Scientist: How does an antibody grip a mostly strand-built surface that mixes aromatic rings, polar amides and charges? The target is glycine cleavage system protein H from Enterobacterales.

Target sequence: MKTKVMKFTPYFEWVNHYYQAQYRVGITEFAQQTLGEIVYLELPQPGSLVKKDEPCGFVESRKSVVDILAPLSGVIVAENRSLIMNPKQINQSPYEEGWLFTIETDDTQQWNSLLESEPHLENGRGIQND

Starting Fv: VH: EVQLVESGGGLVKPGGSLRLSCAASGYNIDDYSTHWVRQAPGKGLEWIGYIDAKYDDDHYNEKFKTRFTISVDKAKNSAYLQMNSLRAEDTAVYYCTRLKGTGKGFDYWGQGTLVTVSS VL: DIQMTQSPSSLSASVGDRVTITCRASEDINTKLAWYQQKPGKVPKLLIYDASSLQTGVPSRFSGTGSGTDYTLTISSLQPEDVATYFCQQDLTPPPTFGQGTKLEIK

In silico complex, binder last:
């Protein structure tokens, strides 16, 4: 089995190619650790159009509410409904069971423009990628 | 014209191995995912797995994952199904087919190649 | 895996009849469903994709509808050449899975 390619946004979201023209989206280990326990979320509905870098949902922790920004423009084809009853799956398994939704798009330019490596803090500071 | 042609089927004893080929013409194999589907005599369709060379991506039906491997040769515009540790219940016609996007369906199928596993 | 359940498993109808075949998915498949026709001794042929879109070259008497978990293939006026087994197949989530088939015969 081949390893799936994963890319990132500057907003600590991950994106991987899931199946066909579908891309699966979630938040990174760093993001879930920073937010703390997730207690509520709203995800974009299947059939919705979303636009790259625009808010399409949010996650709420005990500390804060953070927008989810669409990493790609496209159509939402699935959301992770298991998170409705158990949002802390995002904390427990951010890269697997904690996935948020899938976007379907053929726009390879937007996919190619995503970060090749996870943004991270060096000595407590963020690294911006162009 | 789009065409897929399977080959390499035949009679094999239980425990044996066989490699099936799928030669594609009339399109570039990189533009579609290539799927293997089988049909036992008088039975329904059973999906085996796919390979998508464009995204370097594959997935297998869990039933076959340890015994079957799919590969692609872009230079020959062909895909392959390597089958190991064959059993009598693997006797079927094996098809290759293609898919361009979620929900678009398998629009072209090969003629199939028969694999018979018998002692 | 998403299971696809077809109903009925077989049916017999007269030329000119309206025929319906249903397909139920174990989970919401968001219209990512295809229908295939397989005539005896032949390879499967794609009829309908995206639940309701007619494949090029397929007669207009074939139509599909449905959403969520419930989908239907309709033949508006059965013709003798429509004798076949019909399969539904979901393609939203790997692995793609097929229904068990519906065998259609002419009375």
């Amino acid at each position: 089995m081949k390893t799936k390619v994963m890319k990132f946004t500057p907003y600590f979201e991950w994106v991987n190619h899931y199946y066909q023209a579908q891309y699966r989206v979630g938040i990174t280990e760093f993001a879930q650790q920073t937010l703390g326990e997730i207690v509520y979320l709203e995800l974009p509905q299947p059939g919705s159009l979303v636009k790259k870098d625009e808010p399409c949902g949010f996650v709420e922790s005990r500390k804060s509410v953070v927008d989810i920004l669409a990493p790609l423009s496209g159509v939402i084809v699935a959301e992770n409904r298991s998170l409705i009853m158990n949002p802390k799956q995002i904390n427990q398994s951010p890269y697997e069971e904690g996935w948020l939704f899938t976007i379907e798009t053929d726009d390879t330019q937007q996919w190619n423009s995503l970060l090749e490596s996870e943004p991270h803090l060096e000595n407590g500071r963020g690294i911006q990628n162009d | 014209e789009v065409q897929l042609v399977e080959s390499g089927g035949g009679l094999v004893k239980p425990g044996g191995s066989l490699r099936l080929s799928c030669a594609a013409s009339g399109y570039n194999i990189d533009d579609y995912s290539t799927h293997w589907v089988r049909q036992a005599p008088g039975k329904g369709l059973e999906w085996i797995g796919y390979i998508d060379a464009k995204y370097d991506d594959d997935h297998y039906n869990e039933k076959f994952k340890t015994r079957f491997t799919i590969s692609v040769d872009k230079a020959k515009n062909s895909a392959y199904l390597q089958m190991n540790s064959l059993r009598a219940e693997d006797t079927a016609v094996y098809y290759c087919t293609r898919l361009k996007g979620t929900g678009k369906g398998f629009d072209y199928w090969g003629q199939g190649t028969l694999v018979t596993v018998s002692s | 895996d998403i299971q696809m359940t077809q109903s009925p498993s077989s049916l017999s109808a007269s030329v000119g009849d309206r025929v319906t075949i249903t397909c139920r998915a174990s989970e919401d498949i968001n219209t990512k469903l295809a229908w295939y026709q397989q005539k005896p001794g032949k390879v499967p042929k794609l009829l309908i994709y995206d639940a309701s879109s007619l494949q090029t070259g397929v007669p207009s008497r074939f139509s599909g509808t449905g959403s969520g978990t419930d989908y239907t293939l309709t033949i508006s006026s059965l013709q003798p050449e429509d004798v076949a087994t019909y399969f539904c197949q979901q393609d939203l989530t790997p692995p793609p899975t097929f229904g068990q088939g519906t065998k259609l015969e002419i009375k």

Colleague: Rings offer packing, while buried polar groups need partners. The structures and binding changes here are all computed, not measured. Numbering runs sequentially along each chain, with HC for the antibody's heavy chain and LC for its light chain.

Scientist: The first candidate takes HC Ser33 to Arg, Tyr50 to Phe and Leu99 to Phe. Ser33 hydrogen-bonds to target Gln20, Leu99 lies against it, and Tyr50 meets target Tyr19.

Colleague: Predicted binding is greatly reduced, with no reliable pose. Larger side chains may crowd target Gln20.

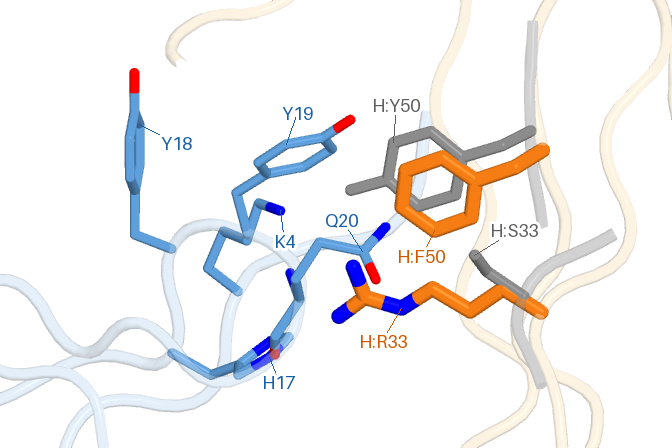
HC Tyr50 to Phe and Ser33 to Arg are overlaid on the parent's pose near target Tyr19 and Gln20, with old side chains gray, new ones orange and the target blue. Each close-up shows one of several predicted models, with close polar atoms joined by dashes; the text follows the consensus of the predictions, so the two can differ.

Scientist: What about HC Ser33 to Asn, HC Thr102 to His and LC Pro94 to Tyr? Besides Ser33's bond, Thr102 hydrogen-bonds to target Gln22 and Glu104, and Pro94 touches target Tyr18 and Tyr19.

Colleague: This is predicted to bind far worse. Its placement is uncertain, though added bulk is a plausible cause.

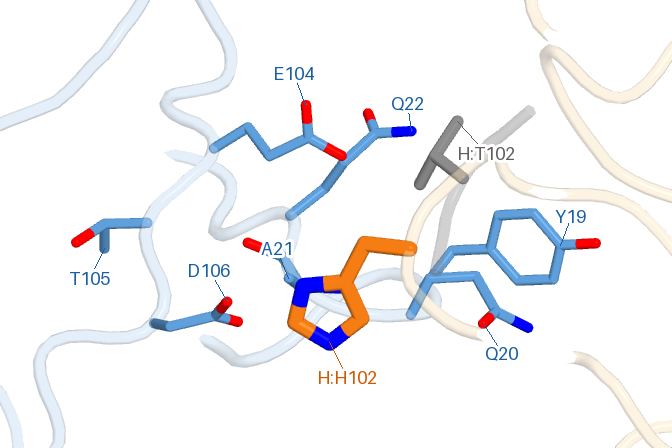
HC Thr102 to His is overlaid on the parent's pose near target Gln22 and Glu104.

Scientist: In HC CDR2, take Lys54 to Glu, Tyr55 to His and Asp57 to Ser. Lys54 has no lasting contact, and the others rest on target His17.

Colleague: Predicted binding is essentially unchanged. His55 and Ser57 still meet target His17, Ser57 adding a hydrogen bond, while Glu54 stays free. The loop seems tolerant.

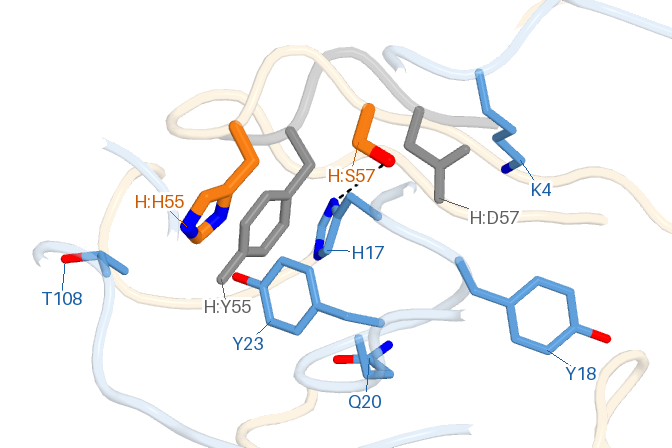
HC Tyr55 to His and Asp57 to Ser are shown with target His17.

Scientist: And HC Asp57 to Thr alone, beside target His17?

Colleague: It comes out level in the prediction. Thr57 hydrogen-bonds to target His17 and touches Lys4, while HC Lys65 leaves target Met1, perhaps an even trade.

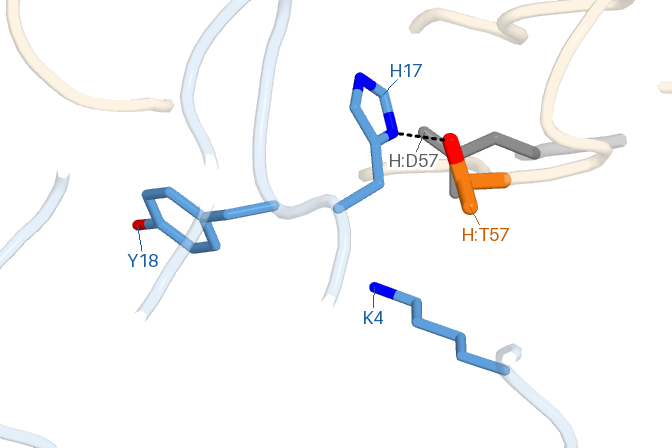
HC Asp57 to Thr is shown with target Lys4 and His17.

Scientist: Consider HC Thr102 to Ala, LC Asp91 to Glu and LC Leu92 to Gln. Thr102 bonds to target Gln22 and Glu104, and Asp91 to target Tyr19. Leu92 covers target Val77 and bonds through its backbone to target Gln22.

Colleague: These are predicted to weaken binding, and the pose is doubtful. Losing a hydroxyl, lengthening an acid or putting an amide against valine could each cost something.

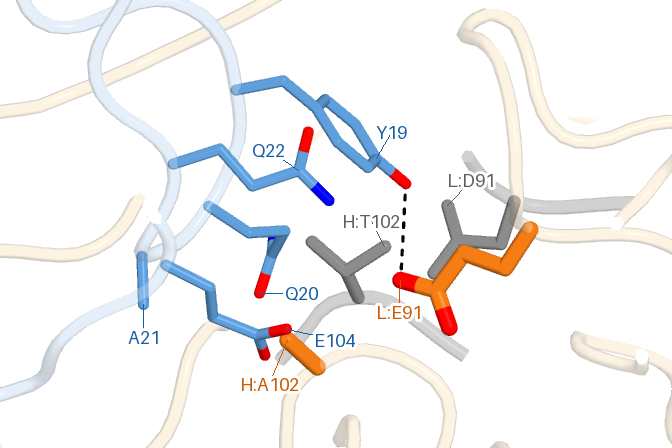
HC Thr102 to Ala and LC Asp91 to Glu are shown with target Tyr19, Gln22 and Glu104.

Scientist: What does HC Tyr55 to Phe do, where the ring sits on target His17?

Colleague: Predicted binding stays about the same. Phe55 also reaches target Gln20, Ala21, Tyr23 and Thr108, but LC Asp91 loses target Tyr19. The hydroxyl looks dispensable.

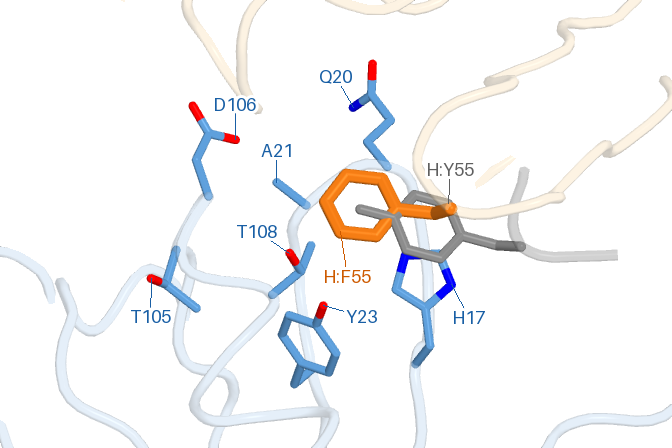
HC Tyr55 to Phe is shown with target His17, Ala21 and Tyr23.

Scientist: Suppose HC Tyr55 to Phe joins Lys54 to Glu and Asp58 to Glu. Tyr55 contacts target His17, Asp58 target Lys2, and Lys54 nothing steadily.

Colleague: That is predicted to strengthen binding, and becomes the parent. Phe55 nestles against target His17, Tyr23 and Trp111, Glu58's backbone bonds to target Lys4, and Glu54 grazes target Thr108. HC His59 now engages target Tyr18. Since Phe55 alone is neutral, the combination may reseat the loop.

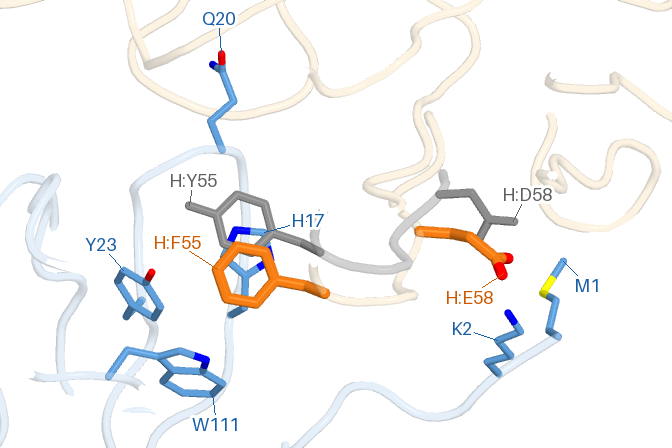
HC Tyr55 to Phe and Asp58 to Glu are shown with target Lys2, His17, Tyr23 and Trp111.

Scientist: Next come HC Asp57 to Thr, LC Asn30 to Met and LC Asp91 to Asn. In this parent, Asp57 touches target Lys4 and bonds to His17, Asn30 has no stable partner, and Asp91 bonds to target Tyr19 and Gln20.

Colleague: The candidate comes out ahead in the prediction, and all its mutations carry forward. Thr57 bonds to and packs against target His17, Met30 covers target Val77, and Asn91 keeps the hydrogen bonds. Added nonpolar contact and less buried charge may help, but their shares are unknown.

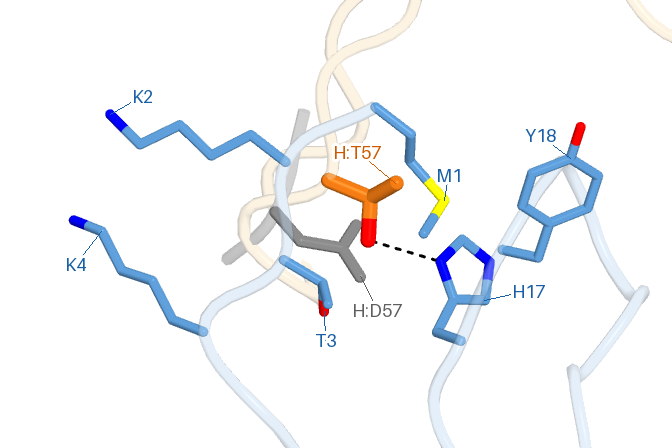
HC Asp57 to Thr is shown with target Lys4, His17 and Tyr18.

Scientist: How about HC Leu99 to Ser, in CDR3, where leucine presses on target Gln20?

Colleague: Predicted binding is improved, so Ser99 joins the parent. It hydrogen-bonds to target Gln20, although HC Gly103 loses its backbone bond there. A small hydroxyl probably suits that amide better than a bulky hydrocarbon.

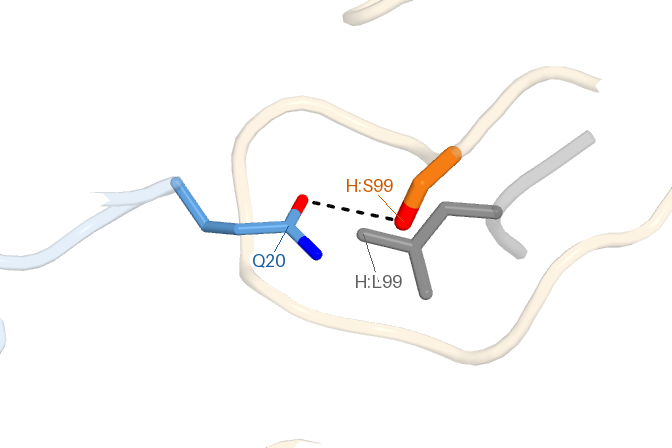
HC Leu99 to Ser is shown with target Gln20.

Scientist: And HC Tyr50 to Gln? The tyrosine lies against target Tyr19 and bonds to the backbone of target Gln20.

Colleague: Predicted binding hardly moves, and the parent stays. Gln50 drops the bond but still meets target Tyr19, as HC His35 now does, perhaps compensating.

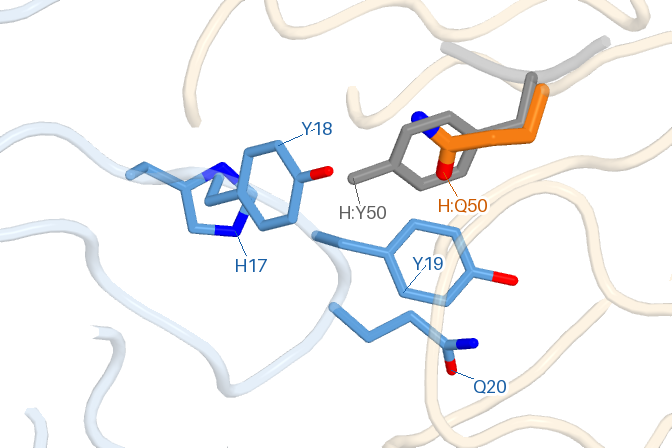
HC Tyr50 to Gln is shown with target Tyr19 and Gln20.

Scientist: Take HC Asp52 to Gly, HC Thr102 to Ile and LC Lys32 to Asp. Asp52 contacts target His17, Thr102 brushes target Ala21 and Glu104, and Lys32 forms a salt bridge with that glutamate.

Colleague: They are predicted to weaken binding sharply, leaving no trustworthy pose. Asp32 could repel target Glu104, though the other mutations may contribute.

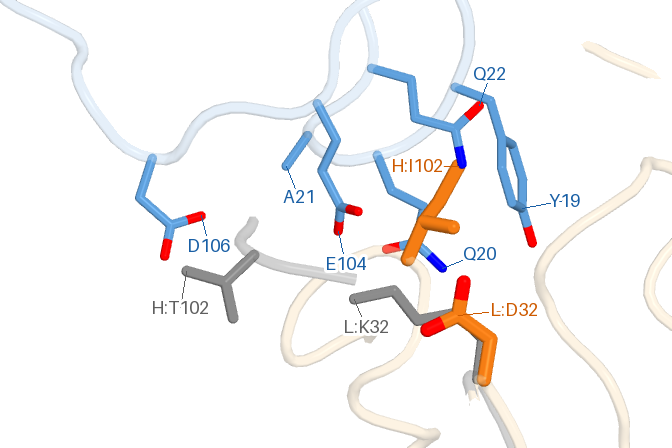
HC Thr102 to Ile and LC Lys32 to Asp are overlaid on the parent's pose near target Ala21 and Glu104.

Scientist: What of HC Thr57 to Ser? Threonine both bonds to and packs against target His17.

Colleague: It is predicted to bind worse. The bond survives but the packing goes, suggesting that the methyl matters in this parent, although serine and threonine both appear in neutral candidates earlier.

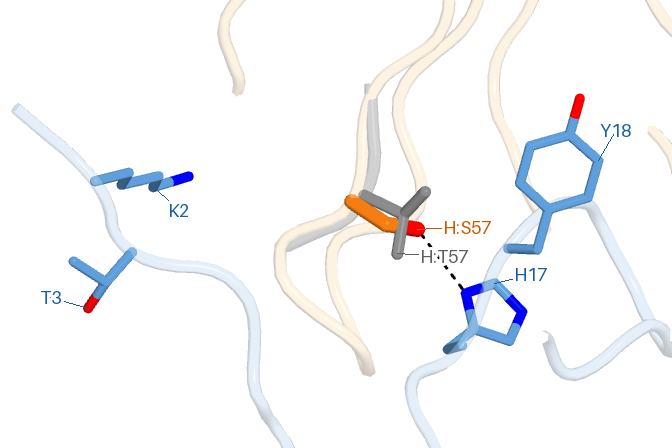
HC Thr57 to Ser is shown with target His17 and Tyr18.

Scientist: Then HC Asp52 to Thr, HC Gly101 to His and LC Pro94 to Leu? Asp52 meets target His17, Gly101 skims target Gln20 and Ala21, and Pro94 sits against target Tyr18 and Tyr19.

Colleague: This comes out far behind in the prediction. Thr52 loses target His17, His101 makes a backbone bond with target Ala21, and Leu94 keeps both tyrosines. HC Tyr50 switches backbone partners and HC His59 loses its bond to target Tyr18, so the fit may be disturbed.

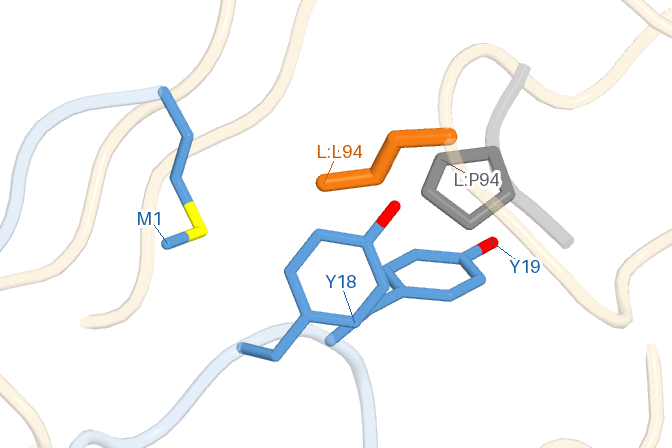
LC Pro94 to Leu is shown with target Tyr18 and Tyr19.

Scientist: What about HC Ser33 to Trp, HC Tyr50 to Arg and LC Leu92 to Phe? Ser33 bonds to target Gln20, Tyr50 contacts target Tyr19 and Gln20, and Leu92 target Gln22 and Val77.

Colleague: Predicted binding is heavily reduced, without a dependable pose. Every enlargement of Ser33 accompanies a large predicted loss, hinting at tight space, but none occurs alone.

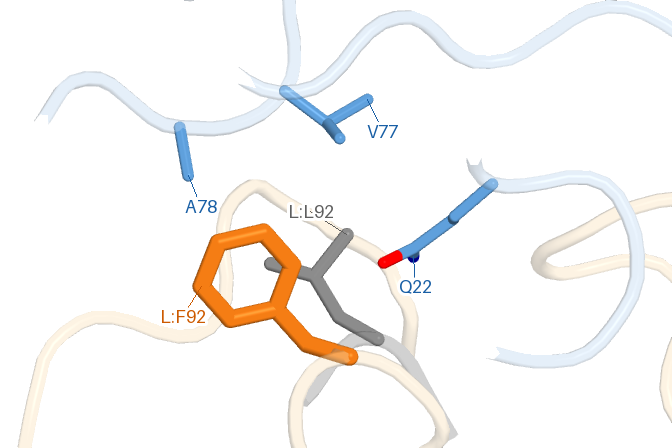
LC Leu92 to Phe is shown with target Gln22 and Val77.

Scientist: And HC Phe55 to Tyr, Thr57 to Asp and Lys100 to Arg? Phe55 touches target His17, Tyr23 and Trp111, Thr57 holds target His17, and Lys100 just reaches target Gln20.

Colleague: The set is predicted to bind worse. Tyr55 adds a bond to target Tyr23, Asp57 a salt bridge to target Lys4, and Arg100 makes no steady contact. Those gains don't explain the result, though Asp57, like Ser57 in this parent, loses the packing on target His17.

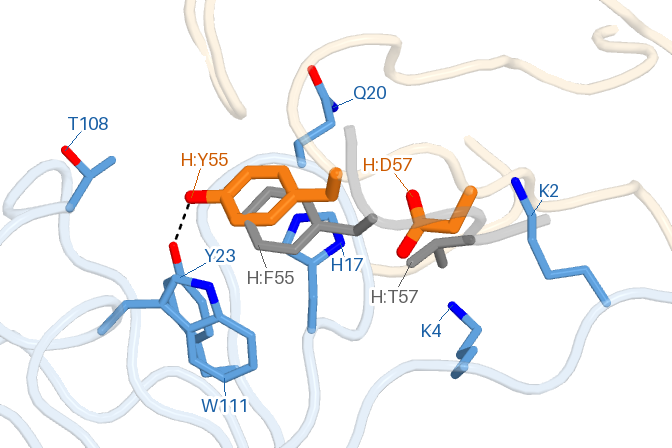
HC Phe55 to Tyr and Thr57 to Asp are shown with target Lys4, His17, Tyr23 and Trp111.

Scientist: Which design is best overall?

Colleague: The parent with HC Glu54, Phe55, Thr57, Glu58 and Ser99, plus LC Met30 and Asn91. It is predicted to bind far better than the start, with a confidently modelled interface.

Final Fv: VH: EVQLVESGGGLVKPGGSLRLSCAASGYNIDDYSTHWVRQAPGKGLEWIGYIDAEFDTEHYNEKFKTRFTISVDKAKNSAYLQMNSLRAEDTAVYYCTRSKGTGKGFDYWGQGTLVTVSS VL: DIQMTQSPSSLSASVGDRVTITCRASEDIMTKLAWYQQKPGKVPKLLIYDASSLQTGVPSRFSGTGSGTDYTLTISSLQPEDVATYFCQQNLTPPPTFGQGTKLEIK

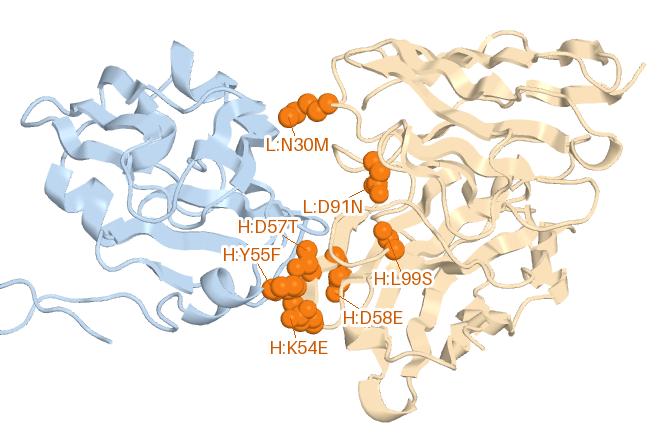
The final complex shows the target in pale blue, the antibody in pale orange and the mutated side chains as orange spheres.

Scientist: So what does this target want?

Colleague: The predictions favor compact polar partners for target Gln20: HC Ser33, HC Ser99 and LC Asn91. Around target His17 they favor HC Thr57's hydroxyl and methyl, with Asp52 alongside and the Phe55 ring reaching target Tyr23 and Trp111. Target Tyr18 and Tyr19 take packing from HC His59, HC Tyr50 and LC Pro94 and Pro96, though position 50 tolerates glutamine. Target Val77 suits nonpolar LC Met30 and Leu92, and target Glu104 pairs with positive LC Lys32.

The cautions come mostly from combined mutations, so they are tentative: avoid bulk near target Gln20, an acid facing target Glu104, and giving up the packing on target His17 for extra polar contacts.